Designing a minibinder against SarZ

The target is the HTH-type transcriptional regulator SarZ from Bacillota.

Target sequence: MSLKLVDTNISQLVREVSRKMDTILFPISDEYNLTNMKYKVLQEINKKNTANIGEIGQALGIADGNISNMCKKLEKEGYLKRTRSIEDERIVTVTLTDKGIEAVKNVKDELEKKYKNCKEDLTDEELEQIIYSFVILNKHLDNLASFE

Starting binder sequence: HPPTTAEKAAIELREIIPSPFPEDREPAEIALAYLEGDDTVSTIHVLRAAADLLANGYRRFLRGDPPGARQ

Modelled complex:
């Protein structure tokens, strides 16, 4: 009984929120030929200065194989370099090239410019309600996942 | 006095930060910083952090990975 209700309502909520956020927060830039997921990967690497595939996958909640394929494409496009660790060849680290750093910066600057005044559309109280709701859902979903 | 929504959210976020799920730490820290008045955290960044927390919890629910299951 409970899992059917959760699957119907929560799945729809998560999918719609994620879809809308992807259209707002990670726009596709024709100048940089970046999809939403490519931008997310570059942004994550930029935050860590250097990262391995596993760390990126965990941060984005994506399987290592998908991240590895994405990083190969991004390397071919000149946005990052992949390097196998000398001490453990199973570890592949990634760092942004100058082109990658510039792309992340320019997209970030465009997003900040576009949404500089978005506070007029969302009150502080509404934002606090959104934060609270998503946090308690995060914790509730973990509790449901722990049931045997 | 009952706690405000912001105070309730901050309490929940402080419980998430030491979580065994590393993907939740940074989003929780961003959202908490915003609620505590950090002017360097913009509205769009905190919305993304909140959405990440929701999506992360849902992804874990689909996998069936409870806290500490990675032992």
């Amino acid at each position: 009984m409970s899992l059917k209700l959760v699957d119907t309502n929560i799945s729809q909520l998560v999918r719609e929120v994620s879809r809308k956020m992807d259209t707002i927060l990670f726009p596709i830039s024709d100048e940089y030929n970046l999809t939403n997921m490519k931008y997310k990967v570059l942004q994550e690497i930029n935050k860590k200065n250097t990262a391995n595939i596993g760390e990126i996958g965990q941060a984005l909640g994506i399987a290592d194989g998908n991240i590895s394929n994405m990083c190969k494409k991004l390397e071919k496009e000149g946005y990052l370099k992949r390097t196998r660790s000398i001490e453990d060849e199973r570890i592949v680290t990634v760092t942004l090239t100058d082109k990658g750093i510039e792309a992340v910066k320019n997209v970030k600057d465009e997003l900040e410019k576009k949404y500089k005044n978005c506070k007029e559309d969302l009150t502080d109280e509404e934002l606090e309600q959104i934060i609270y709701s998503f946090v308690i859902l995060n914790k509730h979903l973990d509790n449901l996942a722990s049931f045997e | 006095h009952p706690p405000t929504t912001a105070e309730k959210a901050a309490i929940e976020l402080r419980e998430i930060i030491p979580s065994p799920f590393p993907e939740d730490r940074e989003p929780a820290e961003i959202a908490l910083a915003y609620l505590e008045g950090d002017d360097t955290v913009s509205t769009i960044h905190v919305l993304r952090a909140a959405a990440d927390l929701l999506a992360n919890g849902y992804r874990r629910f689909l996998r069936g990975d409870p806290p500490g299951a990675r032992q």

All structures and outcomes here are computed predictions, untested by experiment.

The first candidate makes the replacement A50D in the binder's third helix, where A50 rests against target I131 and F134. Does it bind more tightly than the reference, meaning the best design so far, here the starting binder? No, predicted binding is essentially unchanged. D50 keeps both contacts and adds target I130, and the extra contact may offset the cost of a charge among hydrophobic groups. Only improvements are carried forward, so alanine stays.

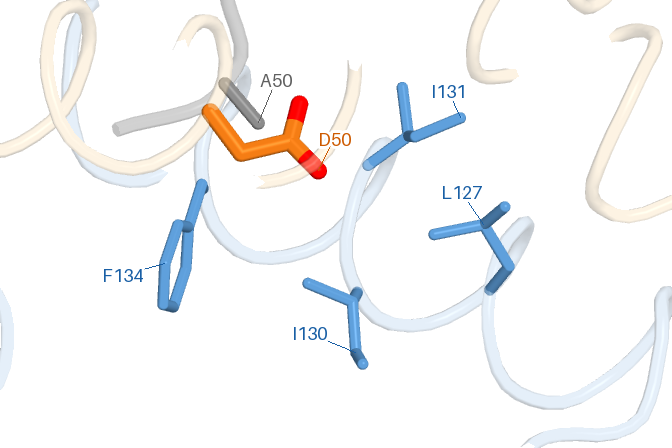
A50D beside target I130, I131 and F134, with the old side chain gray, the new one orange and target residues blue. Only one of the repeated predictions is pictured each time, with dashes for its possible hydrogen bonds; some don't hold up in repeat predictions, and the text doesn't count them.

In the binder's first helix, E12 touches target Y132, V135 and I136 and forms a salt bridge with K139. Would E12V make this a poorer binder? No, it is predicted to be about as good as before. Valine retains only the contacts with target V135 and K139. The salt bridge seems dispensable, perhaps because binder E15 pairs with the same lysine.

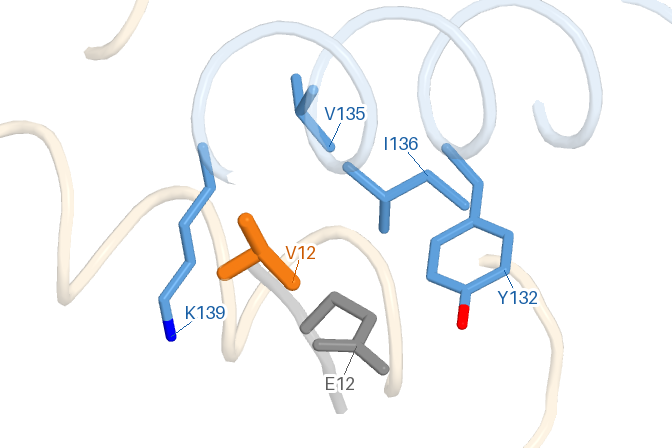
E12V with target Y132, V135, I136 and K139.

Binder L53 makes a backbone hydrogen bond to target N138. Is binding enhanced by L53K? No, predicted binding is greatly diminished, and the binder cannot be placed reliably. A backbone bond does not explain a need for leucine, whose side chain may instead support the binder's own fold.

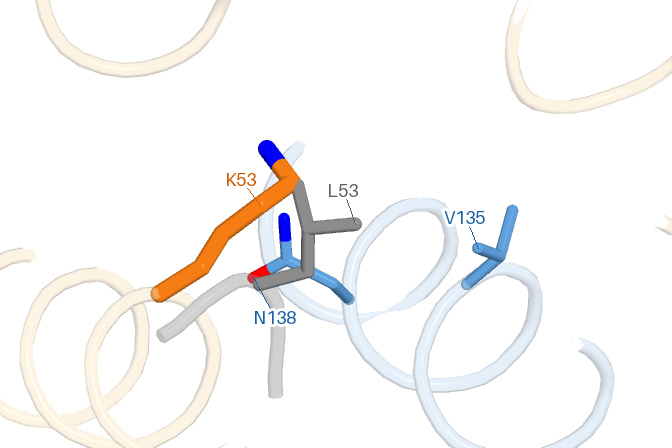
L53K with target V135 and N138.

The next candidate combines K8I, H45E, L47T and R60N. Binder K8 touches target Y132, H45 meets target K108, L47 lies against target L122, L127 and I130, and R60 pairs with target D142. Which binds more tightly, candidate or reference? The reference does, in the prediction. I8 keeps its contact and E45 gains a salt bridge to target K108, but T47 only grazes the target and N60 gives up the charge pair. Lost packing at 47 and the lost bridge at 60 are both plausible causes.

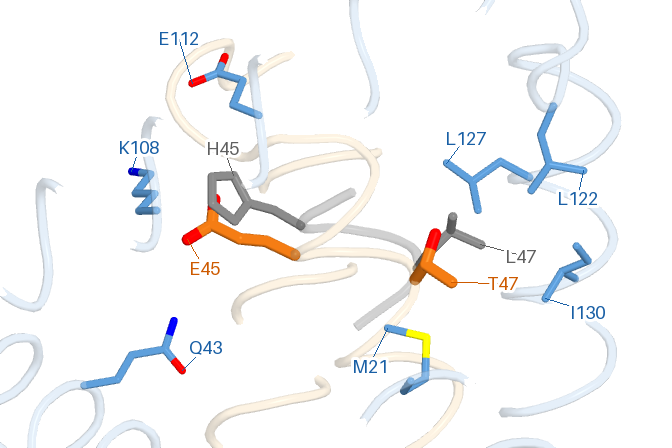
L47T and H45E with target K108, L122, L127 and I130.

Binder S42, in a loop, and R59, in the third helix, have no lasting contact with the target. What is the outcome of S42P with R59L? A predicted improvement, making this the new reference. P42 now meets target E112, and binder L59 meets target G61. Proline may also steady the approach to the third helix, though neither replacement can be credited alone.

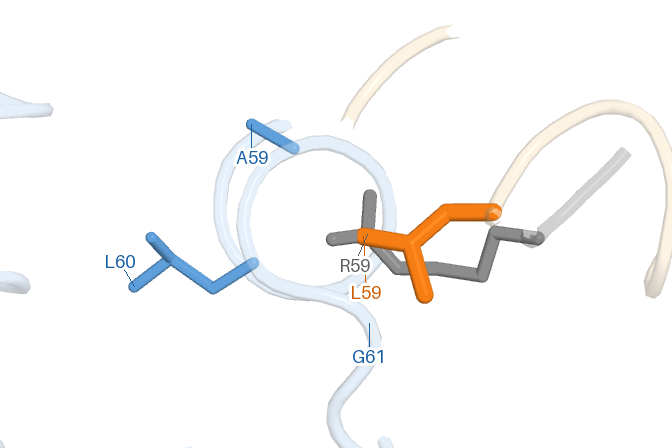
R59L with target A59, L60 and G61.

Binder K8 lies against target Y132, and I44 against target L111 and Y115. Is K8L with I44K likely to strengthen binding? No, it is predicted to weaken it greatly. L8 preserves its contact, whereas K44 holds target Y115 but loses L111, and nearby binder P42 parts from target E112. A charge in the hydrophobic site at 44 is the likelier cause.

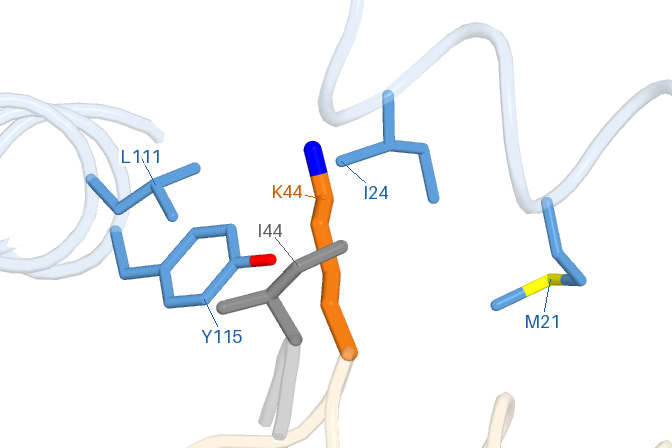
I44K with target M21, I24, L111 and Y115.

Binder L54 nestles among target L13, V14, F134 and L137, and F61 among target L141, L144 and A145. Binder N56 has no regular partner, and P67 brushes target S146. Does a candidate with L54Y, N56V, F61Y and P67E bind more tightly than the reference? No, predicted binding is weaker. Y54 spreads across more of the surface and hydrogen bonds to the backbone of target S11, Y61 bonds to target D7, and V56 and E67 make little or no contact. The added bonds do not explain the decline, though fitting a larger, more polar group at 54 may be costly.

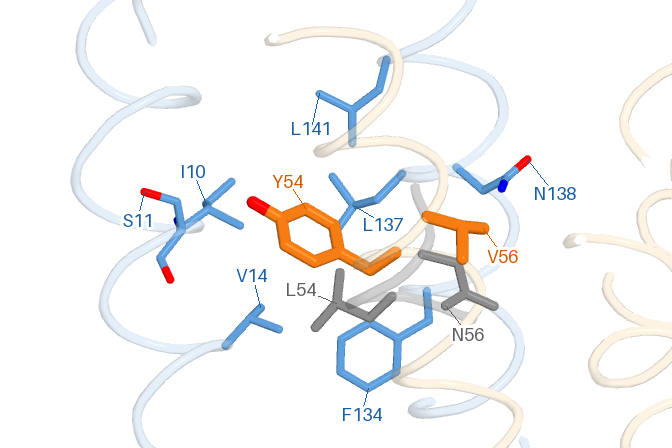
L54Y and N56V with target S11, V14, F134, L137 and N138.

Suppose F21M, Y58F, R60N and F61Y are present. In the reference, F21 and R60 engage target D142, Y58 touches target I10 and V14 and hydrogen bonds to S11, and F61 covers target L141, L144 and A145. Would the binder become poorer? Yes, a poorer one is predicted. M21 and N60 scarcely reach target D142, F58 loses the hydrogen bond, and Y61 again bonds to target D7. The lost interactions may outweigh that gain, but their effects cannot be separated.

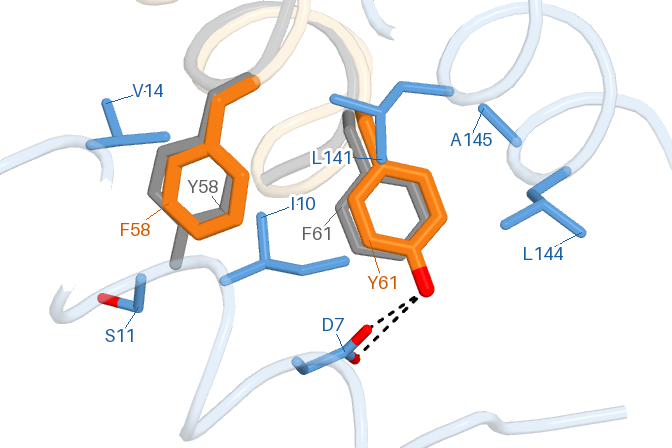
F61Y and Y58F near target D7, S11, V14 and L141, with the old binder laid onto the new pose.

Binder R48 rests on target M21. Is binding enhanced by R48F? Yes, predicted binding is enhanced, and this candidate becomes the reference. F48 contacts target M21, I24 and L111. An aromatic ring probably suits this hydrophobic patch better than arginine, which in the starting design also sits near the like charge of target K40.

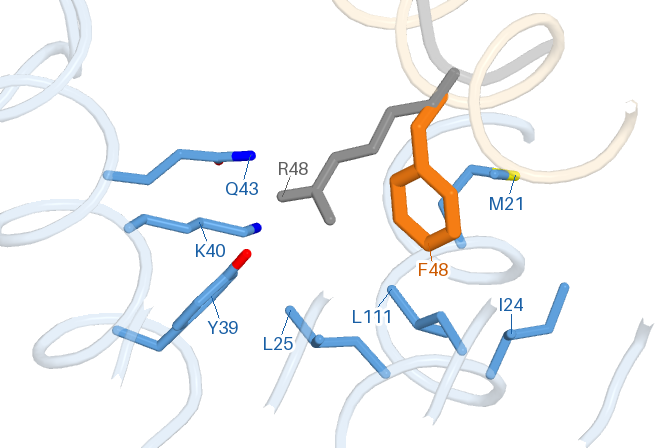
R48F with target M21, I24, K40 and L111.

Now consider E12L, F48M, A50H and L59F. Binder E12 contacts target V135, I136 and K139, and F48 covers the patch just described. Binder A50 lightly touches target I130, I131 and F134, as L59 does target L60 and G61. Which binds more tightly, this candidate or the reference? The reference, by a wide predicted margin. L12 loses the salt bridge, M48 loses target I24, H50 presses on target I131 and F134, and F59 finds no stable partner. Since the bridge is dispensable in E12V, poorer filling at 48 or crowding at 50 seems more likely.

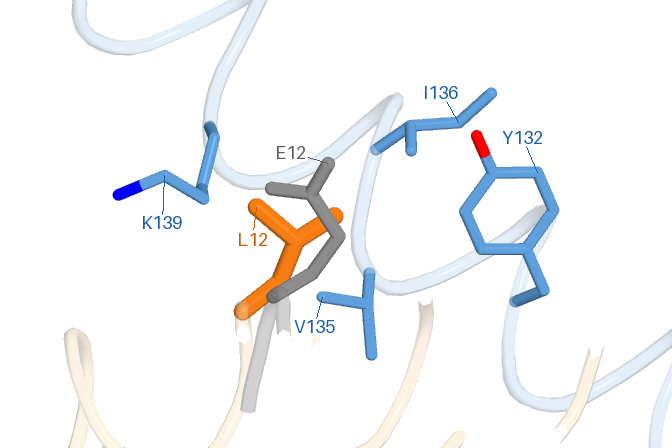
E12L with target Y132, V135, I136 and K139.

Binder H45 touches target K108 and E112 and hydrogen bonds to the K108 backbone. Binder A55 skims target V14 and S18, L59 skims target L60 and G61, and P18 has no consistent contact. What comes of P18A, H45F, A55E and L59R together? A predicted improvement, and all four enter the reference. F45 lies against target K108 and L111, E55 hydrogen bonds to target S18, the restored R59 meets target G61, and binder A18 remains without a partner. Extended hydrophobic packing and the new polar bond may both help.

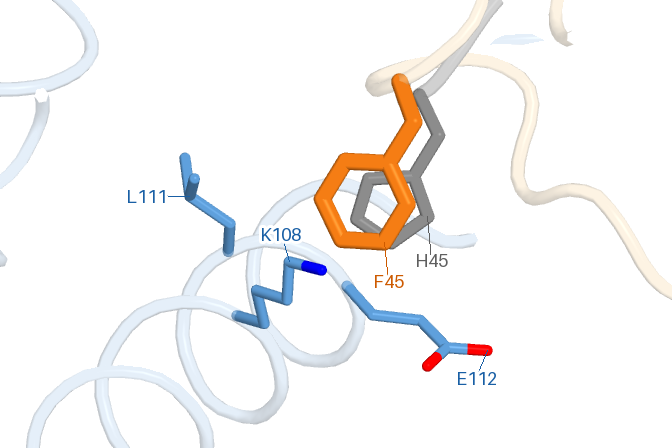
H45F with target K108, L111 and E112.

Binder A50 still only brushes target I130, I131 and F134. Is A50F likely to strengthen binding? No, it is expected to weaken it sharply. The ring contacts all three and target L127, but binder V46 loses target I131, and binder E12 and I16 lose their packing against target K139. With the smaller aspartate tolerated earlier, this suggests that a bulky ring wedges the surfaces apart.

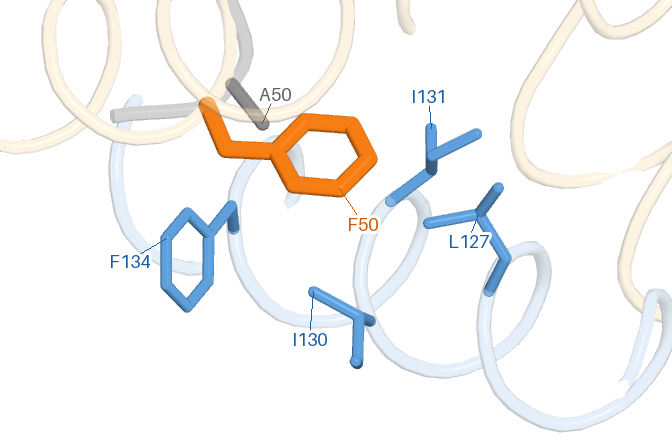
A50F with target L127, I130, I131 and F134.

Binder K8 touches target Y132, F45 touches target K108 and L111, and L47 touches target L127, while G57 lies just within reach of target N138, L141 and D142. Do K8I, F45R, L47F and G57K give tighter binding? No, predicted binding is far weaker, with no trustworthy arrangement from which to read contacts. Repulsion between R45 and target K108, or crowding at 47 or 57, is possible but unproven.

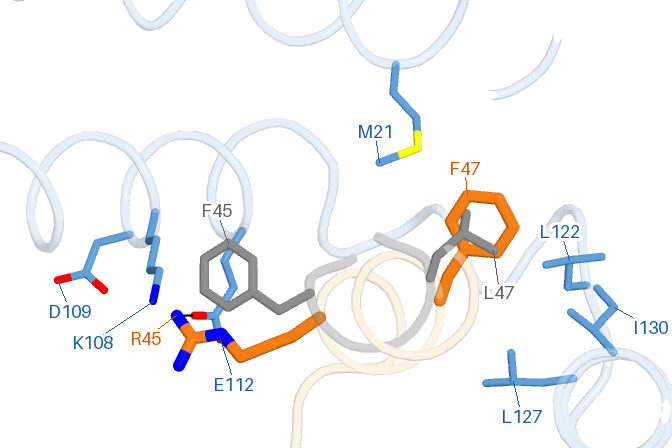
L47F and F45R with target M21, K108, E112 and L127.

Binder V46 sits against target L127 and I131, and G57 close to target N138, L141 and D142. Would V46Y with G57N make a poorer binder? Yes, a much poorer one in the prediction. N57 meets target N138 and hydrogen bonds to D142, but Y46 loses the valine's contacts, and the first helix packs less against target K139. Either larger side chain may disturb a close fit.

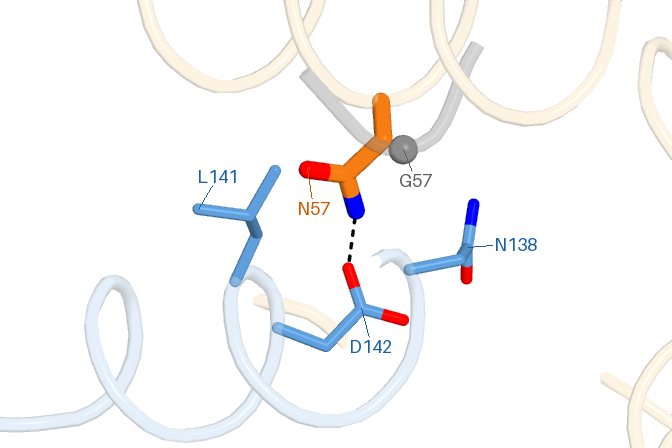
G57N with target N138, L141 and D142.

Binder I44 contacts target Y115, and F48 contacts target M21, I24, L25 and L111. Is binding enhanced by I44R with F48M? No, computed binding is greatly diminished. R44 still reaches target Y115, but M48 merely grazes target L25, and binder P42 and F45 lose contacts too. The hydrophobic cluster appears to loosen, consistent with the earlier candidates containing I44K or F48M.

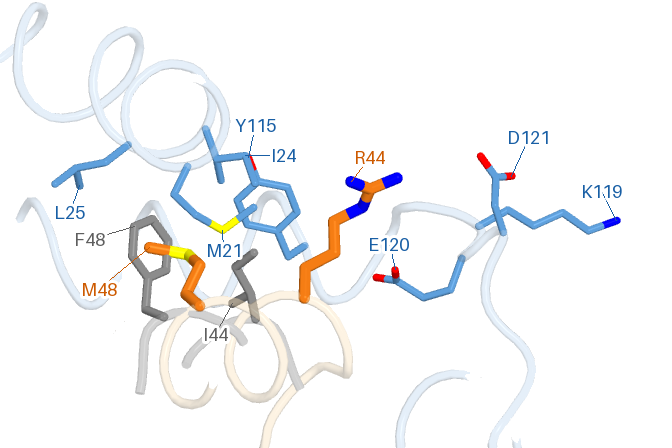
I44R and F48M with target M21, I24, L25 and Y115.

Binder A9 rests on target Y132, while A51 makes faint contact with target V17, M21 and F134. Which binds more tightly, a candidate with A9Y and A51M or the reference? The reference is predicted to. Y9 adds target V135 and I136, and M51 meets target V14, V17 and S18, yet binder T5 and A6 come away from target E128. The added bulk may lift the start of the first helix.

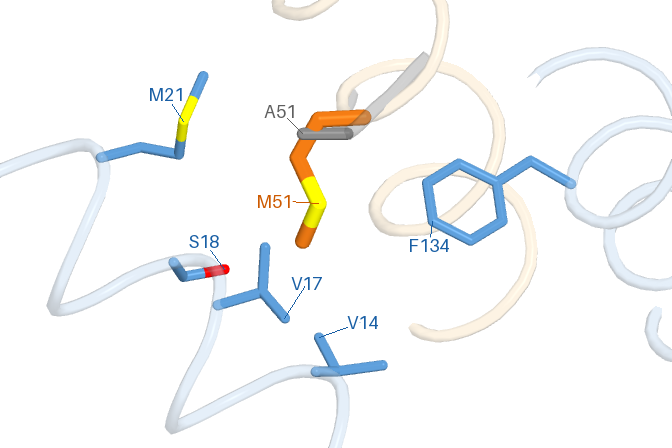
A51M with target V14, V17, S18, M21 and F134.

Binder A9 touches target Y132, I16 touches target V135, N138 and K139, and both F21 and R60 engage target D142. What is the outcome of A9Q, I16L, F21Y and R60G? A large predicted reduction in binding. Q9 bonds to the backbone of target E128, but binder T5 and A6 again lose that residue. L16 loses target N138, Y21 keeps its contact, and G60 loses the salt bridge, although binder R70 now pairs with target D142. A displaced first helix, or a third helix destabilized by glycine, could be responsible.

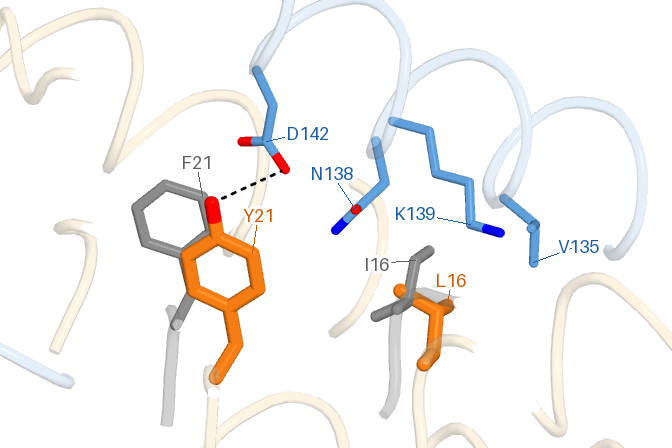
I16L and F21Y with target V135, N138, K139 and D142.

The best design overall carries P18A, S42P, H45F, R48F and A55E, with position 59 back at arginine. It is predicted to bind far better than the start, and its interface is modelled with confidence.

Final binder sequence: HPPTTAEKAAIELREIIASPFPEDREPAEIALAYLEGDDTVPTIFVLFAAADLLENGYRRFLRGDPPGARQ

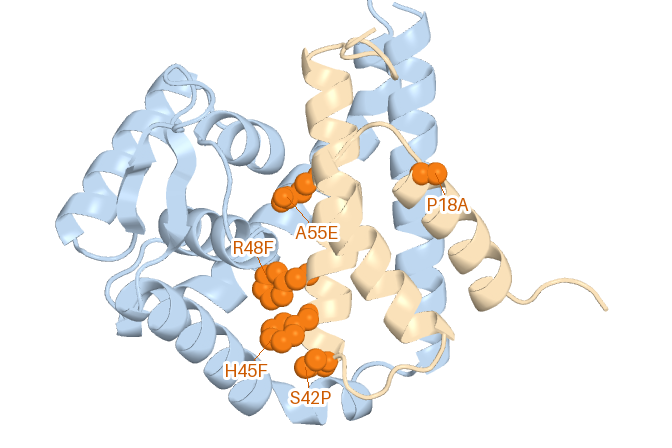
The final complex, with the target pale blue, the binder pale orange and side chains that differ from the start as orange spheres.

The predictions favor a binder whose third helix presents a long hydrophobic face. The clearest gain is phenylalanine at 48, against target M21, I24, L25 and L111. Binder I44 and F45 flank it, V46 and L47 cover target L127, and L54, Y58 and F61 extend the face across target V14, F134 and L141. Binder P42, F45 and E55 belong to favored combinations, without individual proof.

Polar partners complete the favored interface: binder E55 with target S18, the Y58 hydroxyl with target S11, and R60 with target D142. The first helix lies along target Y132, V135 and K139, where the salt bridge from binder E12 appears optional.

The predictions argue against a bulky ring at binder position 50 and lysine at 53. Less directly, they argue against positive charge at 44, methionine at 48, loss of R60, and larger residues at 9, 46 and 57. They favor filling an open hydrophobic patch while keeping side chains small where the helices already sit close.